Researcher: The target is a bacterial helix-turn-helix protein, or possibly one domain of it: MPAKIEIDPYILDTLMRDLVGHDHRPSAYLVYLALVADAVNGRSTLSHAELAGRTGLSKRAVQDALRHLAGRGLVIVTRTHRTEPAVVEPRFPWRERRGTSAG

The starting nanobody, numbered sequentially along its chain, is: EVQLLESGGGLVQPGGSLRLSCAASGRTFSISVMGWFRQAPGKGREFVATIWRSGGGTYYGDSVKGRFTISRDNSKNTAYLQMNSLRAEDTAVYYCAALRGWADDITRPEEYDYWGQGTQVTVSS

Modelled complex:
């Protein structure tokens, strides 16, 4: 019960194939999952080092994954100031486009 | 693209209040952060406040903290700036701004992708 995380089926059924297969970016998929699992009120404050630890990726691979995800509109990465930790908001663009027309 | 339209500016006495609105239209699903900047004559754009789409996170510039409150109505794609205890130094053109993906410093105007035309706020006796 409290130890469960709900995952939108789109992430498993469609986004995985898109990021891993089409984009050849399995690291982006792994980072996206880690962010969705960590997010509280839609935002994650995991550092690049913490993301690396959770995914098994290098810090460089995490940074590259985040940039790819941002370019795809799947995350927003913001800092209040350059010296502050980043805040990452995972996005779900298929929900916004699936509105009234989704089956 | 995204269009931003500010409203609610005007003339108000010191100590008074105003509420600014910023309505977003177009591809608004791409906007993650909305914020307000202000520009007094002869000065650069000063950060006022920002609000994240998710989680209701907010951040305020030091000069307005405690007096201004930013909020949003996601159903209307509208951000609001409630300005209380207004002072003469709050006189400026207030600009709504929005960004899509990556900002290394949300307090810097160059990080924002979309801008409104501005609304004048004048605090005077």
């Amino acid at each position: 019960m409290p130890a469960k995380i709900e995952i939108d089926p789109y992430i498993l059924d469609t986004l995985m194939r898109d990021l891993v297969g089409h984009d050849h970016r399995p690291s982006a998929y792994l980072v996206y999952l880690a962010l969705v699992a960590d997010a509280v009120n839609g935002r994650s404050t995991l550092s690049h080092a913490e993301l690396a630890g959770r995914t098994g990726l290098s810090k460089r691979a995490v940074q590259d994954a985040l940039r790819h995800l941002a370019g795809r509109g799947l995350v927003i990465v913001t800092r209040t100031h350059r010296t502050e930790p980043a805040v990452v908001e995972p996005r779900f663009p298929w929900r916004e486009r699936r509105g009234t027309s989704a089956g | 693209e995204v269009q931003l339209l500010e409203s609610g500016g005007g003339l108000v006495q010191p100590g008074g209040s105003l509420r600014l609105s910023c309505a977003a239209s177009g591809r608004t699903f791409s906007i993650s952060v909305m914020g307000w900047f202000r520009q007094a004559p002869g000065k650069g754009r000063e950060f006022v406040a920002t609000i994240w789409r998710s989680g209701g996170g907010t951040y305020y510039g030091d000069s307005v903290k405690g007096r201004f409150t930013i909020s949003r109505d996601n159903s209307k794609n509208t951000a609001y700036l409630q300005m209380n205890s207004l002072r003469a130094e709050d006189t400026a053109v207030y600009y709504c701004a929005a960004l899509r993906g990556w900002a290394d410093d949300i307090t810097r105007p160059e990080e924002y992708d979309y801008w409104g035309q501005g609304t004048q706020v004048t605090v005077s006796s």

Modeller: Every structure and every change in binding described here is a prediction, not a measurement.

Researcher: What happens in the first trial, with S32E in the binder's CDR1?

Modeller: It is predicted to be very harmful. The small serine rests against I76 on a target strand, and with glutamate the binder has no reliable placement. A longer, charged side chain may fit poorly beside that hydrophobic residue.

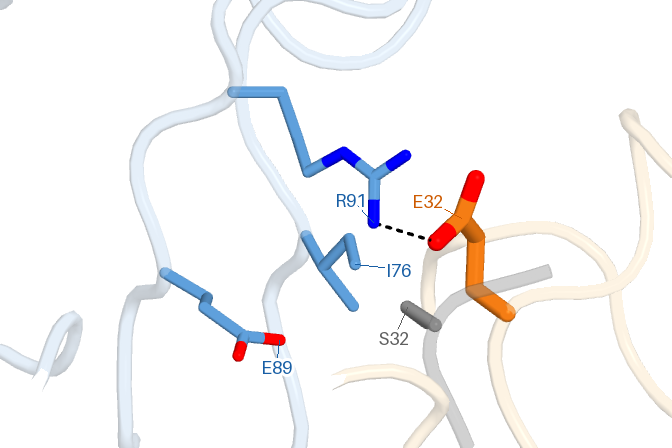
S32E near target I76, E89 and R91, with the old side chain gray, the new one orange and target residues blue. Only one of the repeated predictions is pictured each time, with dashes for its possible hydrogen bonds; the text goes by what most predictions agree on, which may be fewer bonds.

Researcher: What about F29D in CDR1 together with D104I in CDR3?

Modeller: The pair is computed to be strongly unfavorable. Binder F29 lies against target E96 and hydrogen-bonds through its backbone to R91. Binder D104 makes a salt bridge with target R79 and a backbone hydrogen bond with R82. The variant's pose is uncertain. Placing an acid near E96 and losing the salt bridge could each contribute.

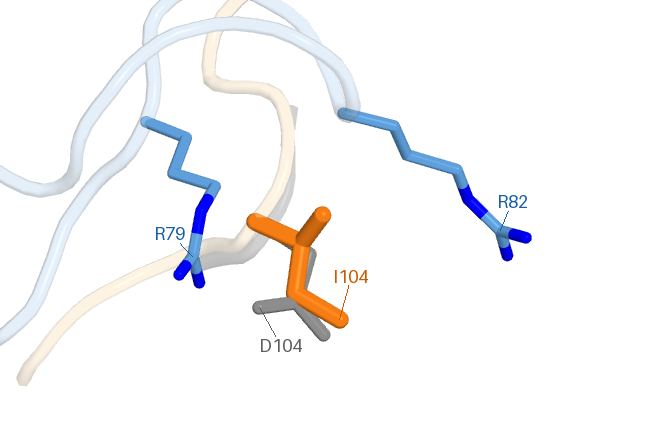
D104I laid onto the earlier design's pose, with target R79 and R82.

Researcher: And W102F with D104Q, both in CDR3?

Modeller: These are predicted to be very harmful together. Binder W102 covers L66, R67 and A70 on a target helix, plus V77 on the strand. Phenylalanine offers less surface, and glutamine lacks the charge for a salt bridge with target R79. No dependable complex emerges, and the two effects cannot be separated.

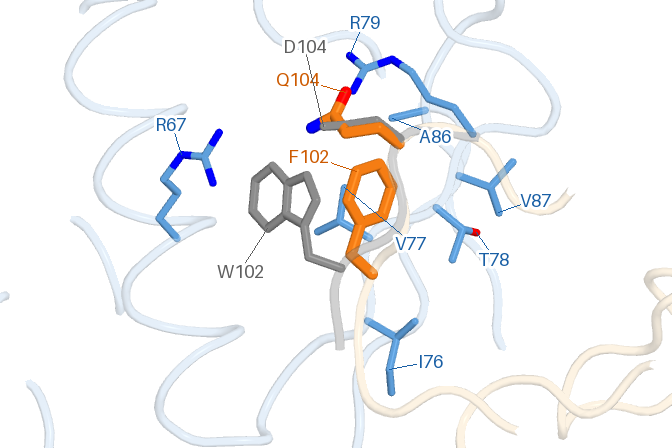
W102F and D104Q laid onto the earlier design's pose, near target R67, V77 and R79.

Researcher: How does D105G, also in CDR3, fare?

Modeller: On its own it is computed to be highly unfavorable. The aspartate leans on H81 in a target loop, while the glycine variant has no clear pose. Glycine removes that side chain and adds flexibility, which may loosen a stretch of CDR3 whose backbone pairs with the target.

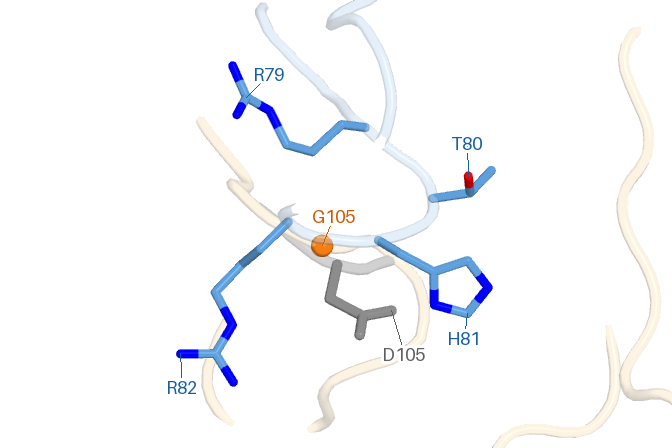
D105G beside target R79, T80, H81 and R82.

Researcher: What does S30Q do in CDR1?

Modeller: It is predicted to be harmless, but brings no gain. The serine only grazes target R91, and the glutamine finds no lasting contact, so the position seems peripheral. The starting design remains the running best.

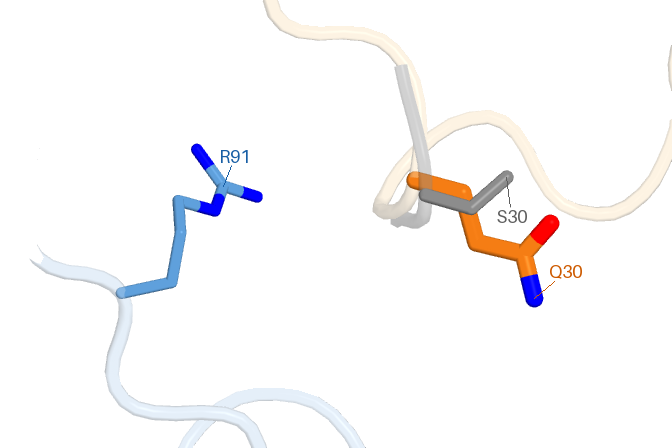
S30Q with target R91.

Researcher: Suppose CDR3 takes D104E alone?

Modeller: That is computed to be unfavorable. Glutamate keeps the charge but adds a methylene, and the complex can no longer be modelled with confidence. I infer that aspartate's length matters for reaching target R79 while its backbone holds R82. Charge alone appears insufficient.

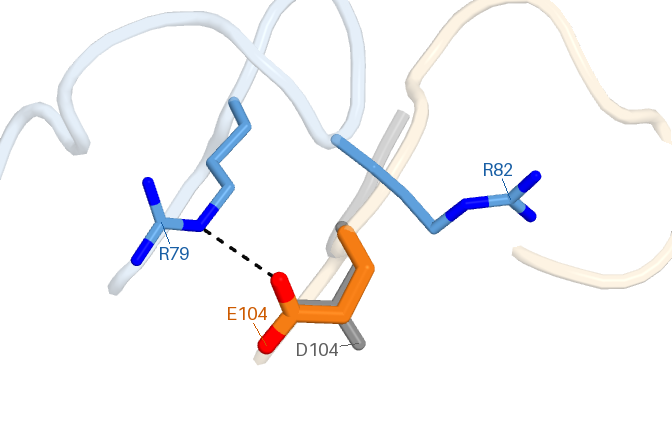
D104E with target R79 and R82.

Researcher: What comes of S32L in CDR1 with S54R in CDR2?

Modeller: The combination is predicted to be severely harmful. Binder S32 touches target I76, while binder S54 nestles against target G42 and E89 and hydrogen-bonds to the latter. Arginine could in principle pair with E89, yet the variant finds no convincing position. Either larger residue may be crowded. At position 32, that would also fit the glutamate result.

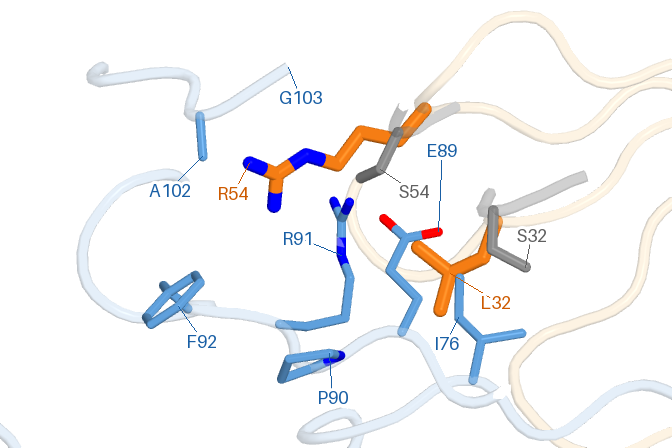
S54R and S32L near target I76, E89 and R91.

Researcher: And Y59S in CDR2 with I106Y in CDR3?

Modeller: Together they are computed to be very unfavorable. Binder Y59 lies on target T80 and hydrogen-bonds to H81. Binder I106 fits against target T78, R79 and T80, with backbone hydrogen bonds to the last two. The new pose is unresolved. Serine may be too short for its contacts and tyrosine too bulky, though neither is tested alone.

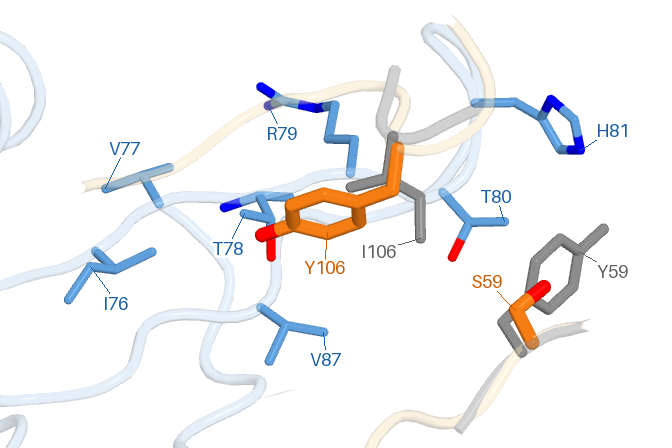
I106Y and Y59S laid onto the earlier design's pose, near target T78, R79, T80 and H81.

Researcher: What about R53W in CDR2 plus G101P in CDR3?

Modeller: This pair is predicted to be harmful. Binder R53 is near target R91, so tryptophan would remove a possible repulsion, at the price of bulk. Binder G101 shares a backbone hydrogen bond with target V77, which proline's rigid ring could disturb. With no trustworthy pose, either substitution could be responsible.

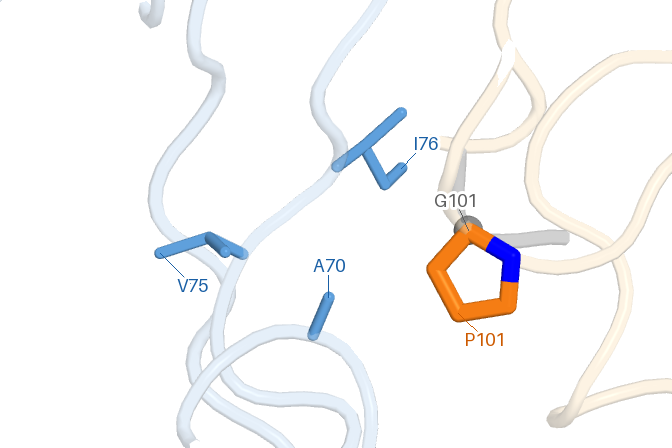
G101P near target A70, V75 and I76.

Researcher: How does G101S do by itself?

Modeller: It is predicted to be helpful and becomes the running best. Serine keeps the backbone hydrogen bond to target V77 and adds contact with A70 on the helix. It probably fills a little space that glycine leaves empty, without upsetting the backbone pairing.

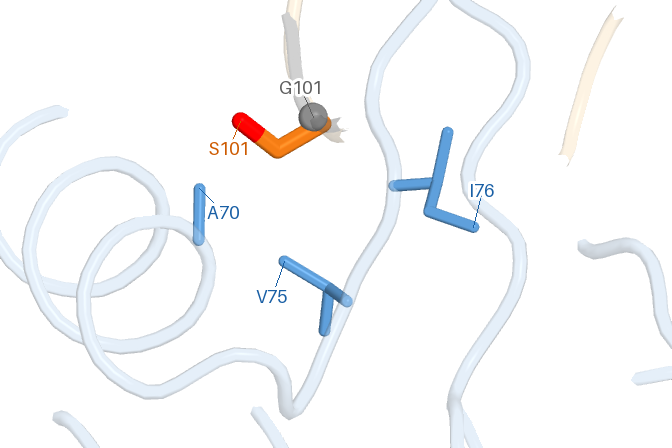
G101S near target A70, V75 and I76.

Researcher: With S101 in place, what does W52Q do in CDR2?

Modeller: The substitution is computed to be unfavorable. Glutamine hydrogen-bonds to target T78 just as tryptophan does, but binder Y59 loses its hydrogen bond to target H81. The large ring may help position that tyrosine, a role a flexible amide would fill poorly.

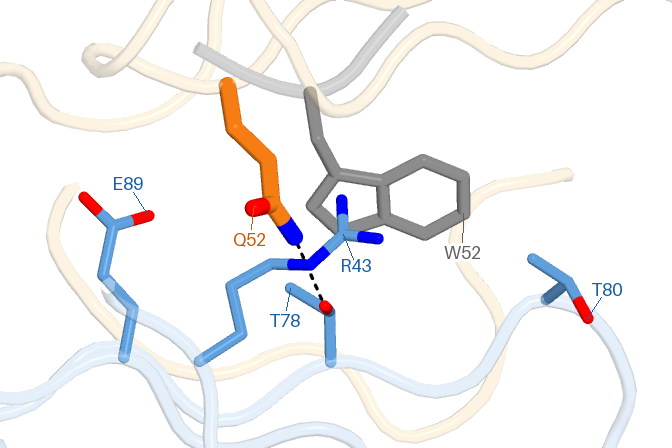
W52Q among target R43, T78, T80 and E89.

Researcher: And I106T in CDR3?

Modeller: That one is predicted to be very harmful. In the running best, the isoleucine sits against target T78 and T80, with backbone hydrogen bonds to R79 and T80. The threonine variant cannot be placed reliably. Threonine is also branched but is smaller and polar, so isoleucine's hydrophobic bulk probably supports this pairing.

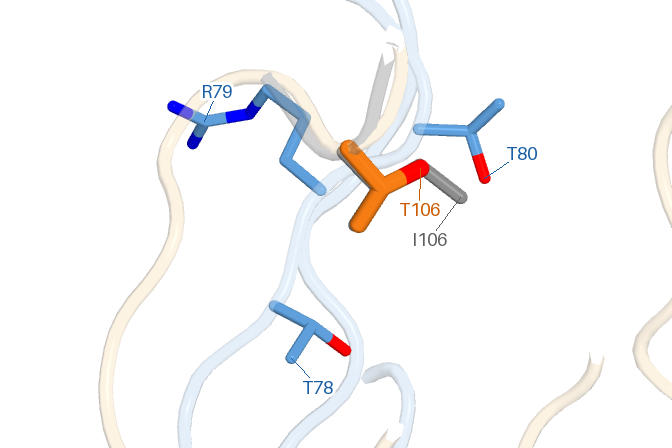
I106T beside target T78, R79 and T80.

Researcher: What happens with I31T in CDR1?

Modeller: It is computed to be favorable, and joins S101 in the running best. Neither isoleucine nor threonine stays in contact with the target, although binder L99 now settles against target T78. The effect may be indirect, since the contacts at position 31 do not explain it.

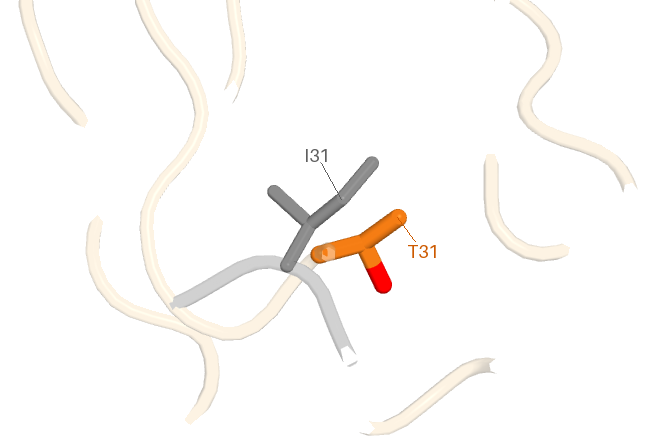
I31T, with no target residue close enough to be drawn.

Researcher: What about G57D in CDR2 with L99I in CDR3?

Modeller: The two are predicted to be helpful together, and both enter the running best. Where glycine only brushes R43 in a target loop, aspartate lies against it and forms a salt bridge. Binder S54 gains contact with R43 too, while I99 touches target T78 less than leucine does. The charge pair is a plausible explanation, but neither substitution is tested separately.

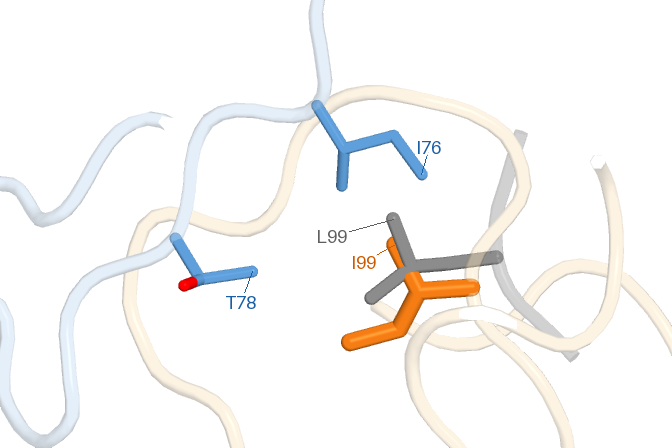
L99I near target I76 and T78.

Researcher: How does I106H fare in that design?

Modeller: It is computed to be strongly unfavorable. The isoleucine's fit against target T78 and T80, and its backbone bonds to R79 and T80, give way to an uncertain pose. Histidine is flat and polar. Alongside the threonine and tyrosine variants, this suggests a need for an aliphatic side chain of isoleucine's shape.

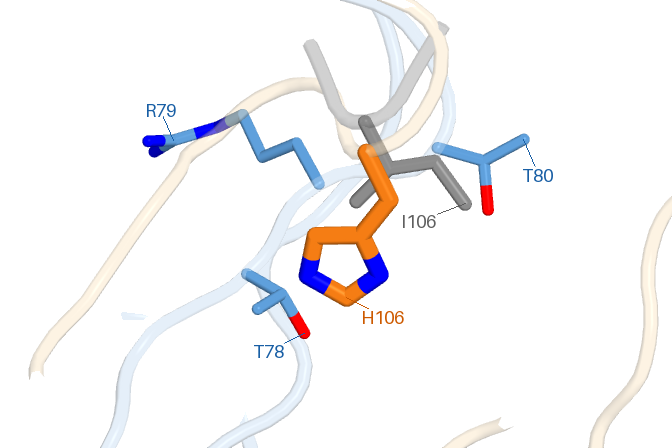
I106H laid onto the earlier design's pose, with target T78, R79 and T80.

Researcher: And A103Q with D105A in CDR3?

Modeller: They are predicted to be very harmful as a pair. Binder A103 makes backbone hydrogen bonds with target V77 and R79, and binder D105 touches target H81. The variant has no well-defined placement. Glutamine may crowd the paired backbones, while alanine, like glycine, removes the carboxylate at 105. Their shares are unknown.

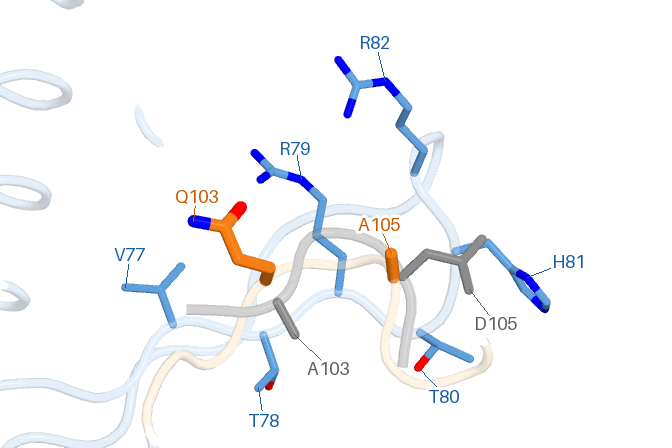
A103Q and D105A laid onto the earlier design's pose, along target V77 through R82.

Researcher: What does S101R do with D105N, again in CDR3?

Modeller: This combination is computed to be highly unfavorable. Binder R101 keeps the backbone bond to target V77, lies against A70 and G71, and hydrogen-bonds to both their backbones. Binder I99 also regains its contact with target T78. However, N105 only skims target R79, T80 and H81, and backbone bonds vanish between binder G55 and target N41 and between binder I106 and target T80. Arginine may shift the binder, or the missing charge at 105 may matter, as the glycine and alanine variants also suggest.

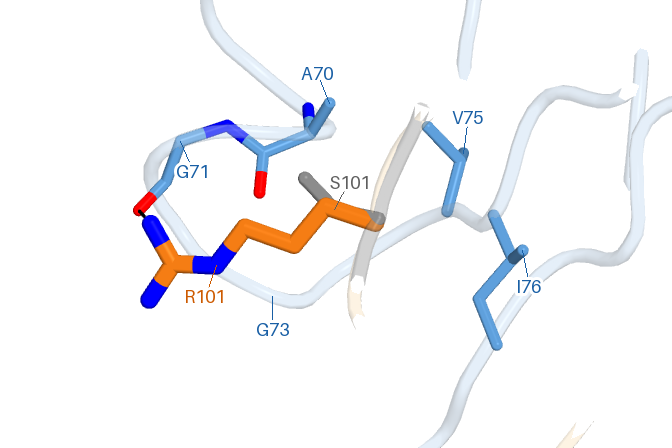
S101R near target A70, G71, G73, V75 and I76.

Researcher: Which design is best overall, and what does this target want from a binder?

Modeller: The best carries I31T, G57D, L99I and G101S. Its interface is modelled with confidence, and its predicted binding is far better than the starting design's: EVQLLESGGGLVQPGGSLRLSCAASGRTFSTSVMGWFRQAPGKGREFVATIWRSGGDTYYGDSVKGRFTISRDNSKNTAYLQMNSLRAEDTAVYYCAAIRSWADDITRPEEYDYWGQGTQVTVSS

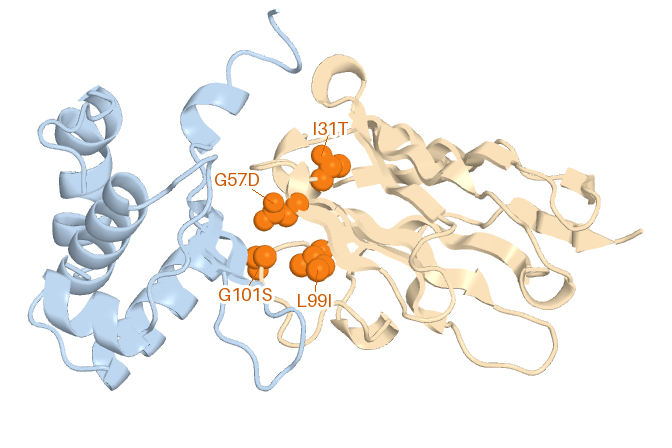
The final complex, with the target pale blue, the binder pale orange and side chains that differ from the start as orange spheres.

Modeller: The predictions favor a CDR3 whose backbone pairs with the target from V77 to R82, through binder positions 101, 103, 104 and 106. They favor a small serine at 101 against target A70, and isoleucine at 106 against target T78 and T80. Aspartate is preferred at 104, where it now bridges to both target R79 and R82, and at 105 beside target H81. Binder W102 covers the helix and A103 keeps the paired stretch compact, though both are changed only in combinations.

In CDR2, the predictions favor tryptophan at 52 by target T78 and R43. The best design also has S54 and Y59 hydrogen-bonding to target E89 and H81, and an acid at 57 facing target R43, none of them tested alone. In CDR1, F29 lies against target E96, a small serine is preferred at 32, now hydrogen-bonded to target R91, and threonine is favored at 31 for unclear reasons.

The changes to avoid, on these predictions, are enlarging position 32, replacing the ring at 52 with an amide, lengthening the acid at 104, removing the acid at 105 and putting polar or aromatic residues at 106. Extra contacts at one position do not appear to compensate for losing backbone hydrogen bonds elsewhere.